A methionine on a helix of the target, an SMc04008-like domain-containing protein from Sphingomonadales, offers its flexible, nonpolar side chain to the CDR3 loop of a nanobody. A leucine and a proline lie nearby, flanked by glutamates.

Target sequence: MPTLDTLDDAVAAKAFRRLVRHLRHRSDAQNVDLMGLAGFCRNCLGDWVAEAGGLSKEEGREIVYGMPYAEWKARHQVEATPDQLERMEESVKRNHVEALLDDALDDSFPASDPPSMTDPGR

Starting nanobody: QWQLVESGGGLVQAGGSLRLSCTASGFTISDYYVGWYRQTAGNEREWVAFIYTGGDTEYADSVKGRFTISRDNAKNTVYLQMNSLKPEDTAVYYCATFDDDYPPRLSWGQGTPVTVSS

The predicted pose of the binder on its target:
């Protein structure tokens, strides 16, 4: 039985493409809500693709959306409510609860938000 | 570097008014959603008033009709006008910014304490 770390790259790639296509189909699921539930969203997937492939943030996002993110935002993204933003903020906080502060830049949530230790609101 | 500074807190009697300010440096505040939040000791922070990039506003039920959020782009500042203050409004008030490019660039101020005496 393969583990995540030993899973064949071709199998992982097929599963990832299925995930991305599913998220494209579910354009009703707002990025702010994905952030609130799970601490990541479509933009995070795009940023991870960009990091792995040596691409720009914009290029990685375009791969995930199938169009420039600005275009997807104009078509599908709805303004977030204060409650959605609050849930997202709490969820992002959980991404940073890990014991090692030094890892916040390496493996944690995208670098748009510093570790909670530097956040005065916490 | 991006900073938010709250000011305008203090001690006020019930029925009185205060105006809080949230001034941004290092970025243009009107490009972001801005929220005022408050926190009492031992409780979670709660949102109070919100202004969208387009200027639309929302208020928590507990402050509707008494509090007004506004923005002065020339001063790069968001205000919270608090009227008809009640002892229950006693808290540390914070402003925060969010963009709509998730995960957002999030900034918080240091907080400004407000005490409403009965």

All structures and effects here come from computational prediction, and binding has not been measured. Numbering runs sequentially along each chain, without an antibody scheme. Every mutation is made in the binder, starting from the best design so far, called the parent.

## Design 1: F98A and Y102S

Given F98A and Y102S, predicted binding drops. In the parent, both CDR3 rings rest on target Leu85 and Met88, and Tyr102 also reaches target Asn31, Val32 and Gln77. Smaller side chains probably leave this surface uncovered, though the variant cannot be placed reliably.

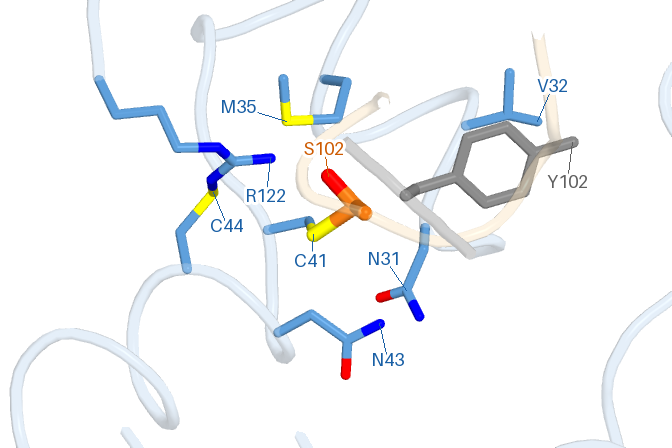
Y102S near target Asn31, Val32 and Asn43, with the old side chain gray, the new one orange and target residues blue. Dashes in these pictures mark polar contacts in a single prediction; a bond that most other predictions lack is treated as absent in the text.

## Design 2: D101W and P103W

The D101W/P103W variant seems, in prediction, to bind less strongly than the parent. Binder Asp101 skims target Asn43, Arg61, Tyr69 and Lys73, while Pro103 fits against target Met35 and Cys44. No dependable complex emerges, perhaps because the tryptophans crowd the loop.

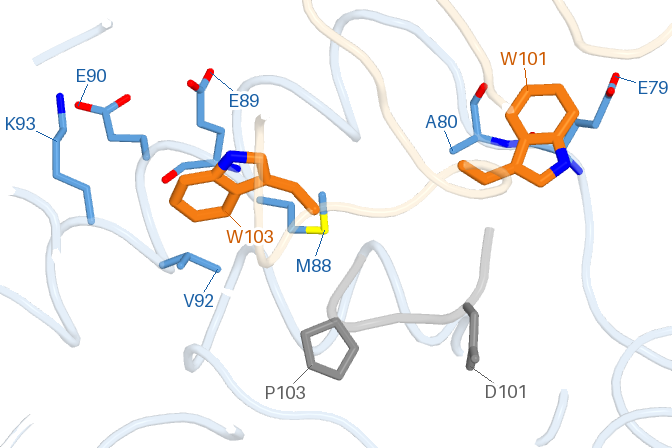
D101W and P103W overlaid on the parent's pose, with target Glu79, Met88 and Val92.

## Design 3: Y33V and D101H

With Y33V and D101H, the binder's modelled hold is weaker. Valine replaces a CDR1 ring that covers target Leu85, and histidine removes a negative charge near target Arg61 and Lys73. Either loss could matter, and the new contacts are uncertain.

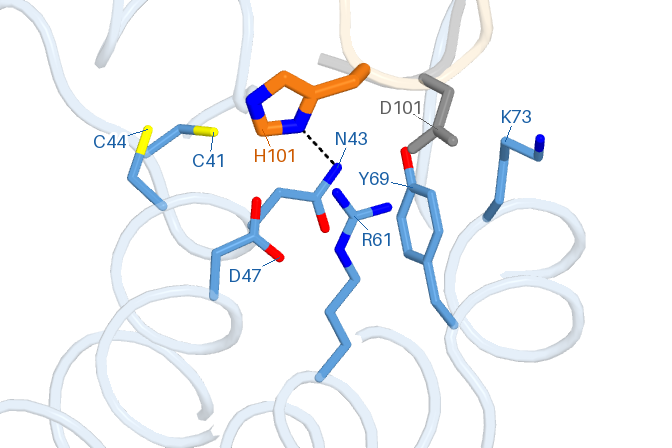
D101H near target Arg61, Tyr69 and Lys73.

## Design 4: Y102R and L106W

Against the parent, the Y102R/L106W variant ranks lower for predicted binding. Binder Tyr102 occupies a partly nonpolar site that may suit arginine poorly, while tryptophan adds bulk where Leu106 meets target Glu89. The variant has no clear docking position.

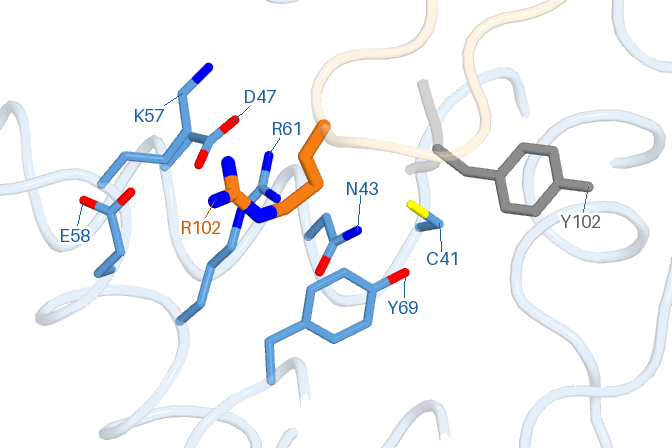
Y102R overlaid on the parent's pose, with target Asn43, Asp47 and Arg61.

## Design 5: D100S and L106E

Computed binding falls with D100S and L106E. The parent's Asp100 forms a salt bridge with target Lys73 and a backbone hydrogen bond to target Gln77. The new arrangement is unresolved, but serine cannot keep the charge pair, and Glu106 may repel target Glu89.

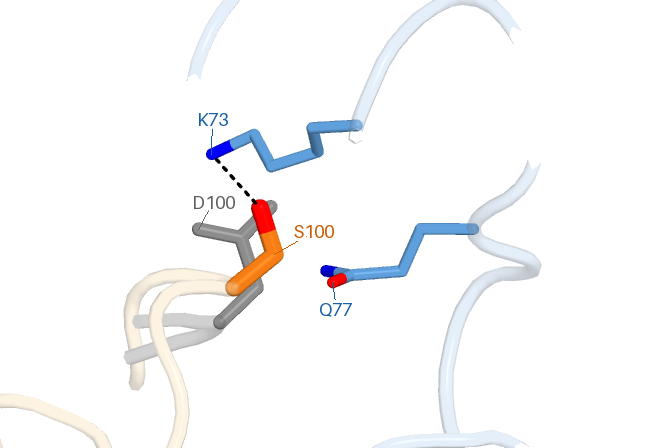
D100S beside target Lys73 and Gln77.

## Design 6: F50E and P103G

The F50E/P103G variant is expected to bind less tightly than the parent. Glutamate puts a charge where Phe50 of CDR2 covers the target's nonpolar Pro82 and Leu85. Glycine removes the ring lying against target Met35 and Cys44 and may loosen CDR3. No trustworthy pose separates these effects.

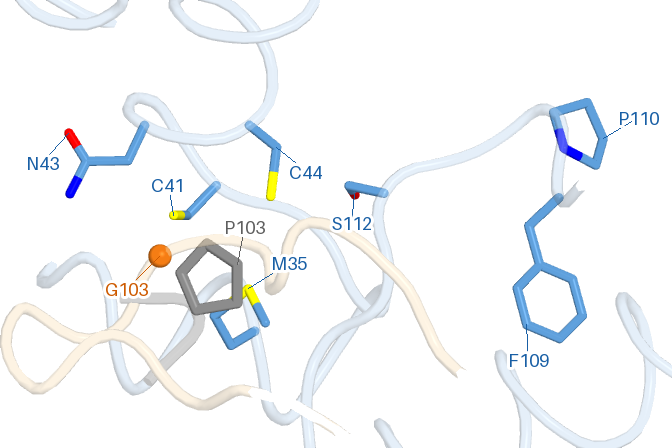
P103G near target Met35 and Cys44.

## Design 7: E58D and F98A

In the E58D/F98A variant, the predicted grip is weaker. Both mutations shorten packing side chains: Glu58 lies on target Pro82, and Phe98 on target Leu85 and Met88. Lost packing is a plausible cause, although the variant's placement is doubtful.

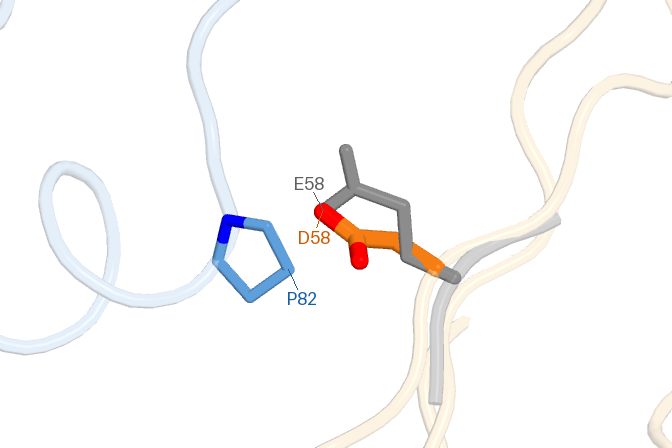
E58D beside target Pro82.

## Design 8: F50I and Y102Q

Compared with the parent, F50I with Y102Q ranks lower in modelled binding. Both original rings touch target Leu85. Isoleucine stays nonpolar and glutamine can form hydrogen bonds, but neither offers a broad aromatic face, which may explain why no convincing complex appears.

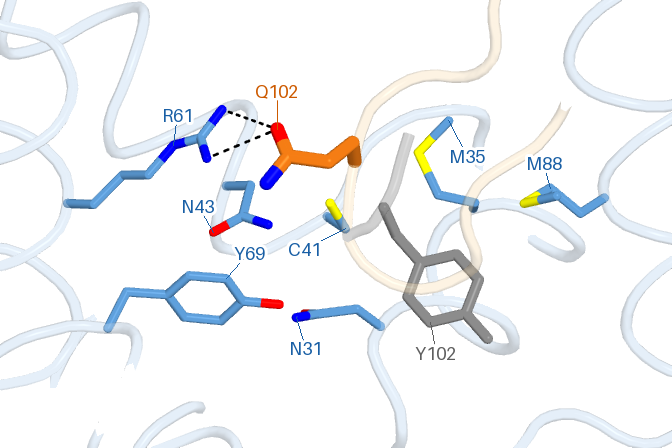
Y102Q near target Asn31, Asn43 and Met88.

## Design 9: Y52T and D100W

Predicted binding declines with Y52T and D100W. The parent's Tyr52, in CDR2, leans on target Glu79 and hydrogen-bonds to the backbone of target Ala80. Threonine is probably too short to do so, and Trp100 cannot form a salt bridge with target Lys73. The resulting geometry is uncertain.

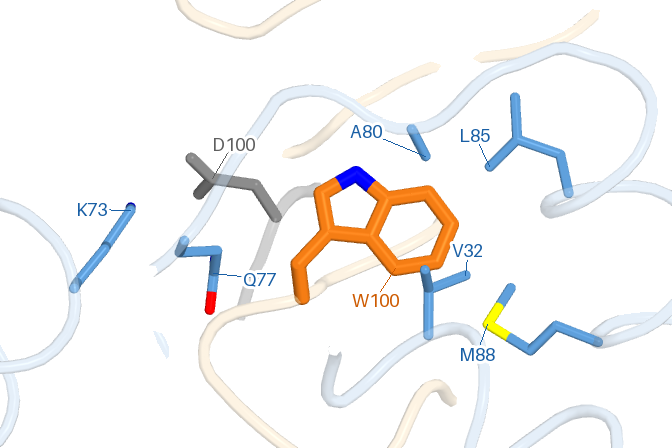
D100W near target Lys73, Gln77 and Ala80.

## Design 10: D56R and F98W

The D56R/F98W variant appears, as modelled, to bind more strongly than the parent. In CDR2, Asp56 has no steady partner, whereas Arg56 forms a salt bridge with target Glu79. Binder Trp98 keeps the packing on target Leu85 and Met88 and extends it to Glu89. The binder shifts, and its Glu58 eases away from target Pro82.

The charge pair and the larger ring may both help. Both mutations are carried forward.

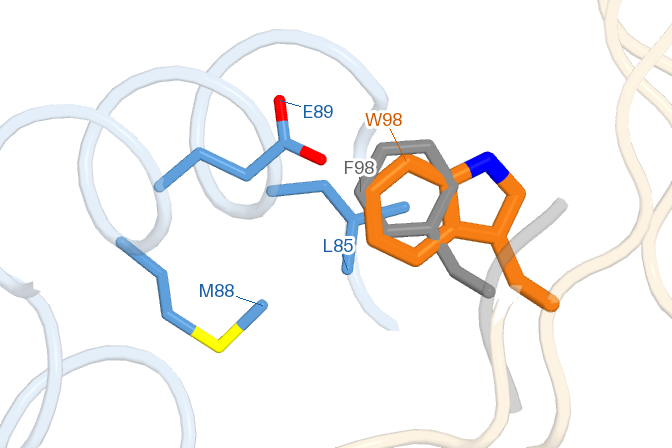
F98W against target Leu85, Met88 and Glu89.

## Design 11: P104A and L106R

With P104A and L106R, the computed hold is far stronger. The parent's Leu106 only grazes target Glu89, but Arg106 forms salt bridges with target Glu86 and Glu89. Ala104 rests on target Met88 as proline does, and binder Trp2 and Ser107 gain contact with target Pro120.

Matching the acidic helix with a positive charge is the likeliest explanation, although neither mutation is tested alone. This variant becomes the parent.

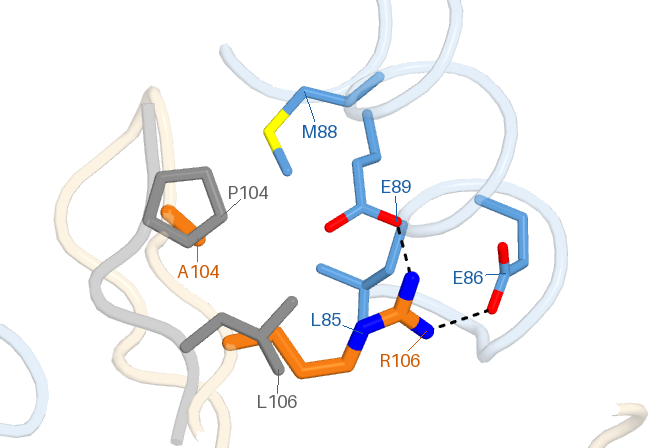
L106R and P104A near target Glu86, Met88 and Glu89, with the old binder overlaid on the new pose.

## Design 12: E58F and T97I

Set against the parent, the E58F/T97I variant ranks lower for predicted binding. Phe58 lies against target Thr81 and Pro82, which glutamate only brushes, while binder residue 97 trades a faint contact with target Pro120 for one with Pro115. The pose shifts, so that binder Arg106 gains packing on target Glu89 and binder Ser107 loses target Pro120. These mixed changes do not explain the decline.

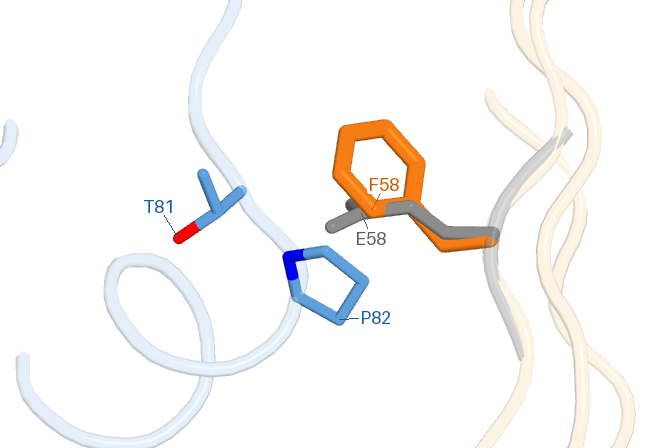
E58F beside target Thr81 and Pro82, with the old binder overlaid on the new pose.

## Design 13: Y33N and E58S

Modelled binding drops sharply with Y33N and E58S. In this parent, Tyr33 rests on target Glu79, and Glu58 hardly reaches target Thr81 and Pro82. Losing the ring may therefore cost more, but there is no reliable structure to confirm it.

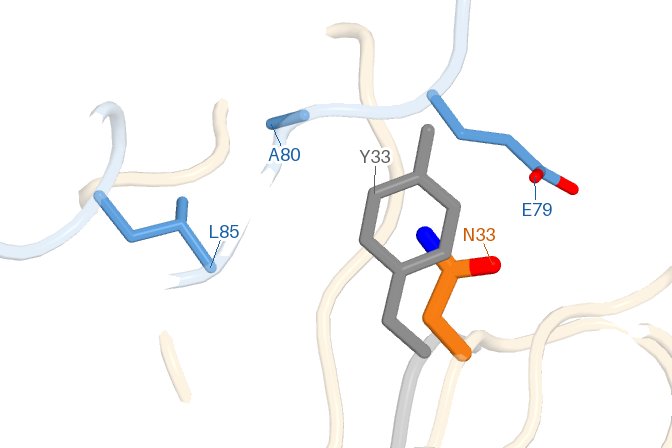
Y33N near target Glu79, Ala80 and Leu85.

## Design 14: D101Y and A104Y

The D101Y/A104Y variant is predicted to bind far less strongly than the parent. It removes the acid near target Arg61 and Lys73 and puts a large ring where Ala104 meets target Met88. Crowding or lost charge could explain its failure to dock convincingly.

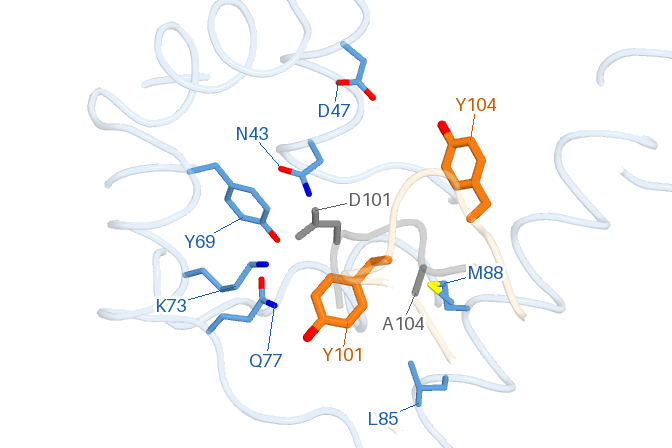
D101Y and A104Y overlaid on the parent's pose, with target Tyr69, Lys73 and Met88.

## Design 15: D101G and A104L

In the D101G/A104L variant, the expected hold is much weaker. Again the binder loses the acid near target Lys73, gains bulk beside target Met88 and cannot be placed with confidence. Since glycine adds no volume, crowding at binder position 101 cannot account for every loss there.

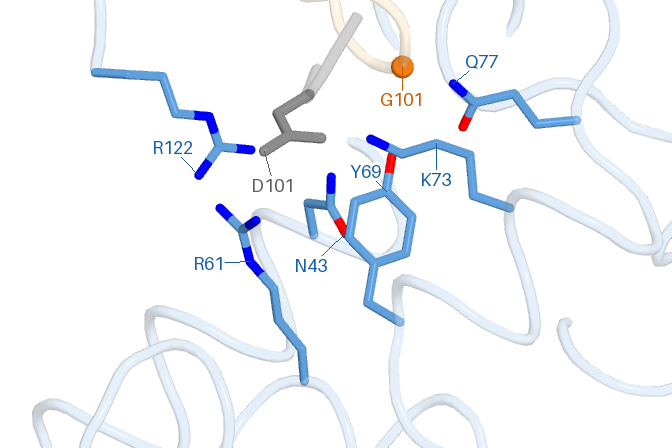
D101G overlaid on the parent's pose, with target Arg61, Tyr69 and Lys73.

## Design 16: E58M and A104S

Relative to the parent, the E58M/A104S variant ranks higher for computed binding. Met58 settles on target Pro82, plausibly suiting that nonpolar ring better than glutamate, while Ser104 touches target Met88 more lightly than alanine. Binder Tyr33 and Tyr102 gain packing on target Leu85, and binder Trp2 on target Met117.

Binder Trp47 loses its hydrogen bond to target Asp83, and binder Ser107 its contact with target Pro120. Neither mutation can take sole credit, and both are kept.

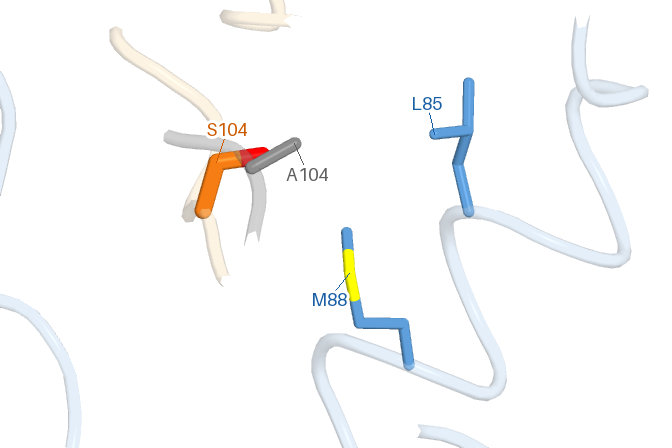
A104S beside target Leu85 and Met88.

## What the target wants

Design 16 is the best overall, with predicted binding far above the start. It carries D56R, E58M, F98W, P104S and L106R.

Final sequence: QWQLVESGGGLVQAGGSLRLSCTASGFTISDYYVGWYRQTAGNEREWVAFIYTGGRTMYADSVKGRFTISRDNAKNTVYLQMNSLKPEDTAVYYCATWDDDYPSRRSWGQGTPVTVSS

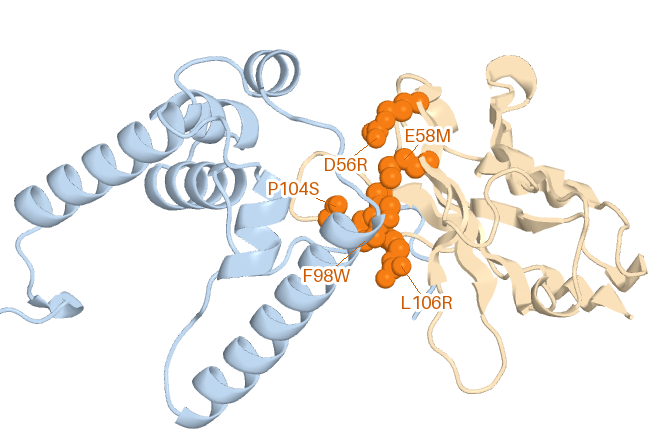
The final complex, with the target pale blue, the binder pale orange and side chains that differ from the start as orange spheres.

The predictions favor aromatic cover for the target's nonpolar strip of Pro82, Leu85 and Met88, supplied by binder Tyr33, Trp47, Phe50, Trp98 and Tyr102, with Met58 alongside. Binder Tyr52 extends the interface to target Glu79 and Ala80, and binder Pro103 to target Met35 and Cys44.

Around this core they favor complementary charges: Arg56 facing target Glu79, Arg106 facing target Glu86 and Glu89, and Asp100 and Asp101 facing target Lys73, with which both form salt bridges in the final model.

Because mutations come in pairs, preferences at single positions remain inferences. With that caution, the predictions favor keeping binder position 104 small, and they argue against shrinking the aromatic residues, replacing Asp100, Asp101 or Pro103, or adding an acid opposite the target's glutamates.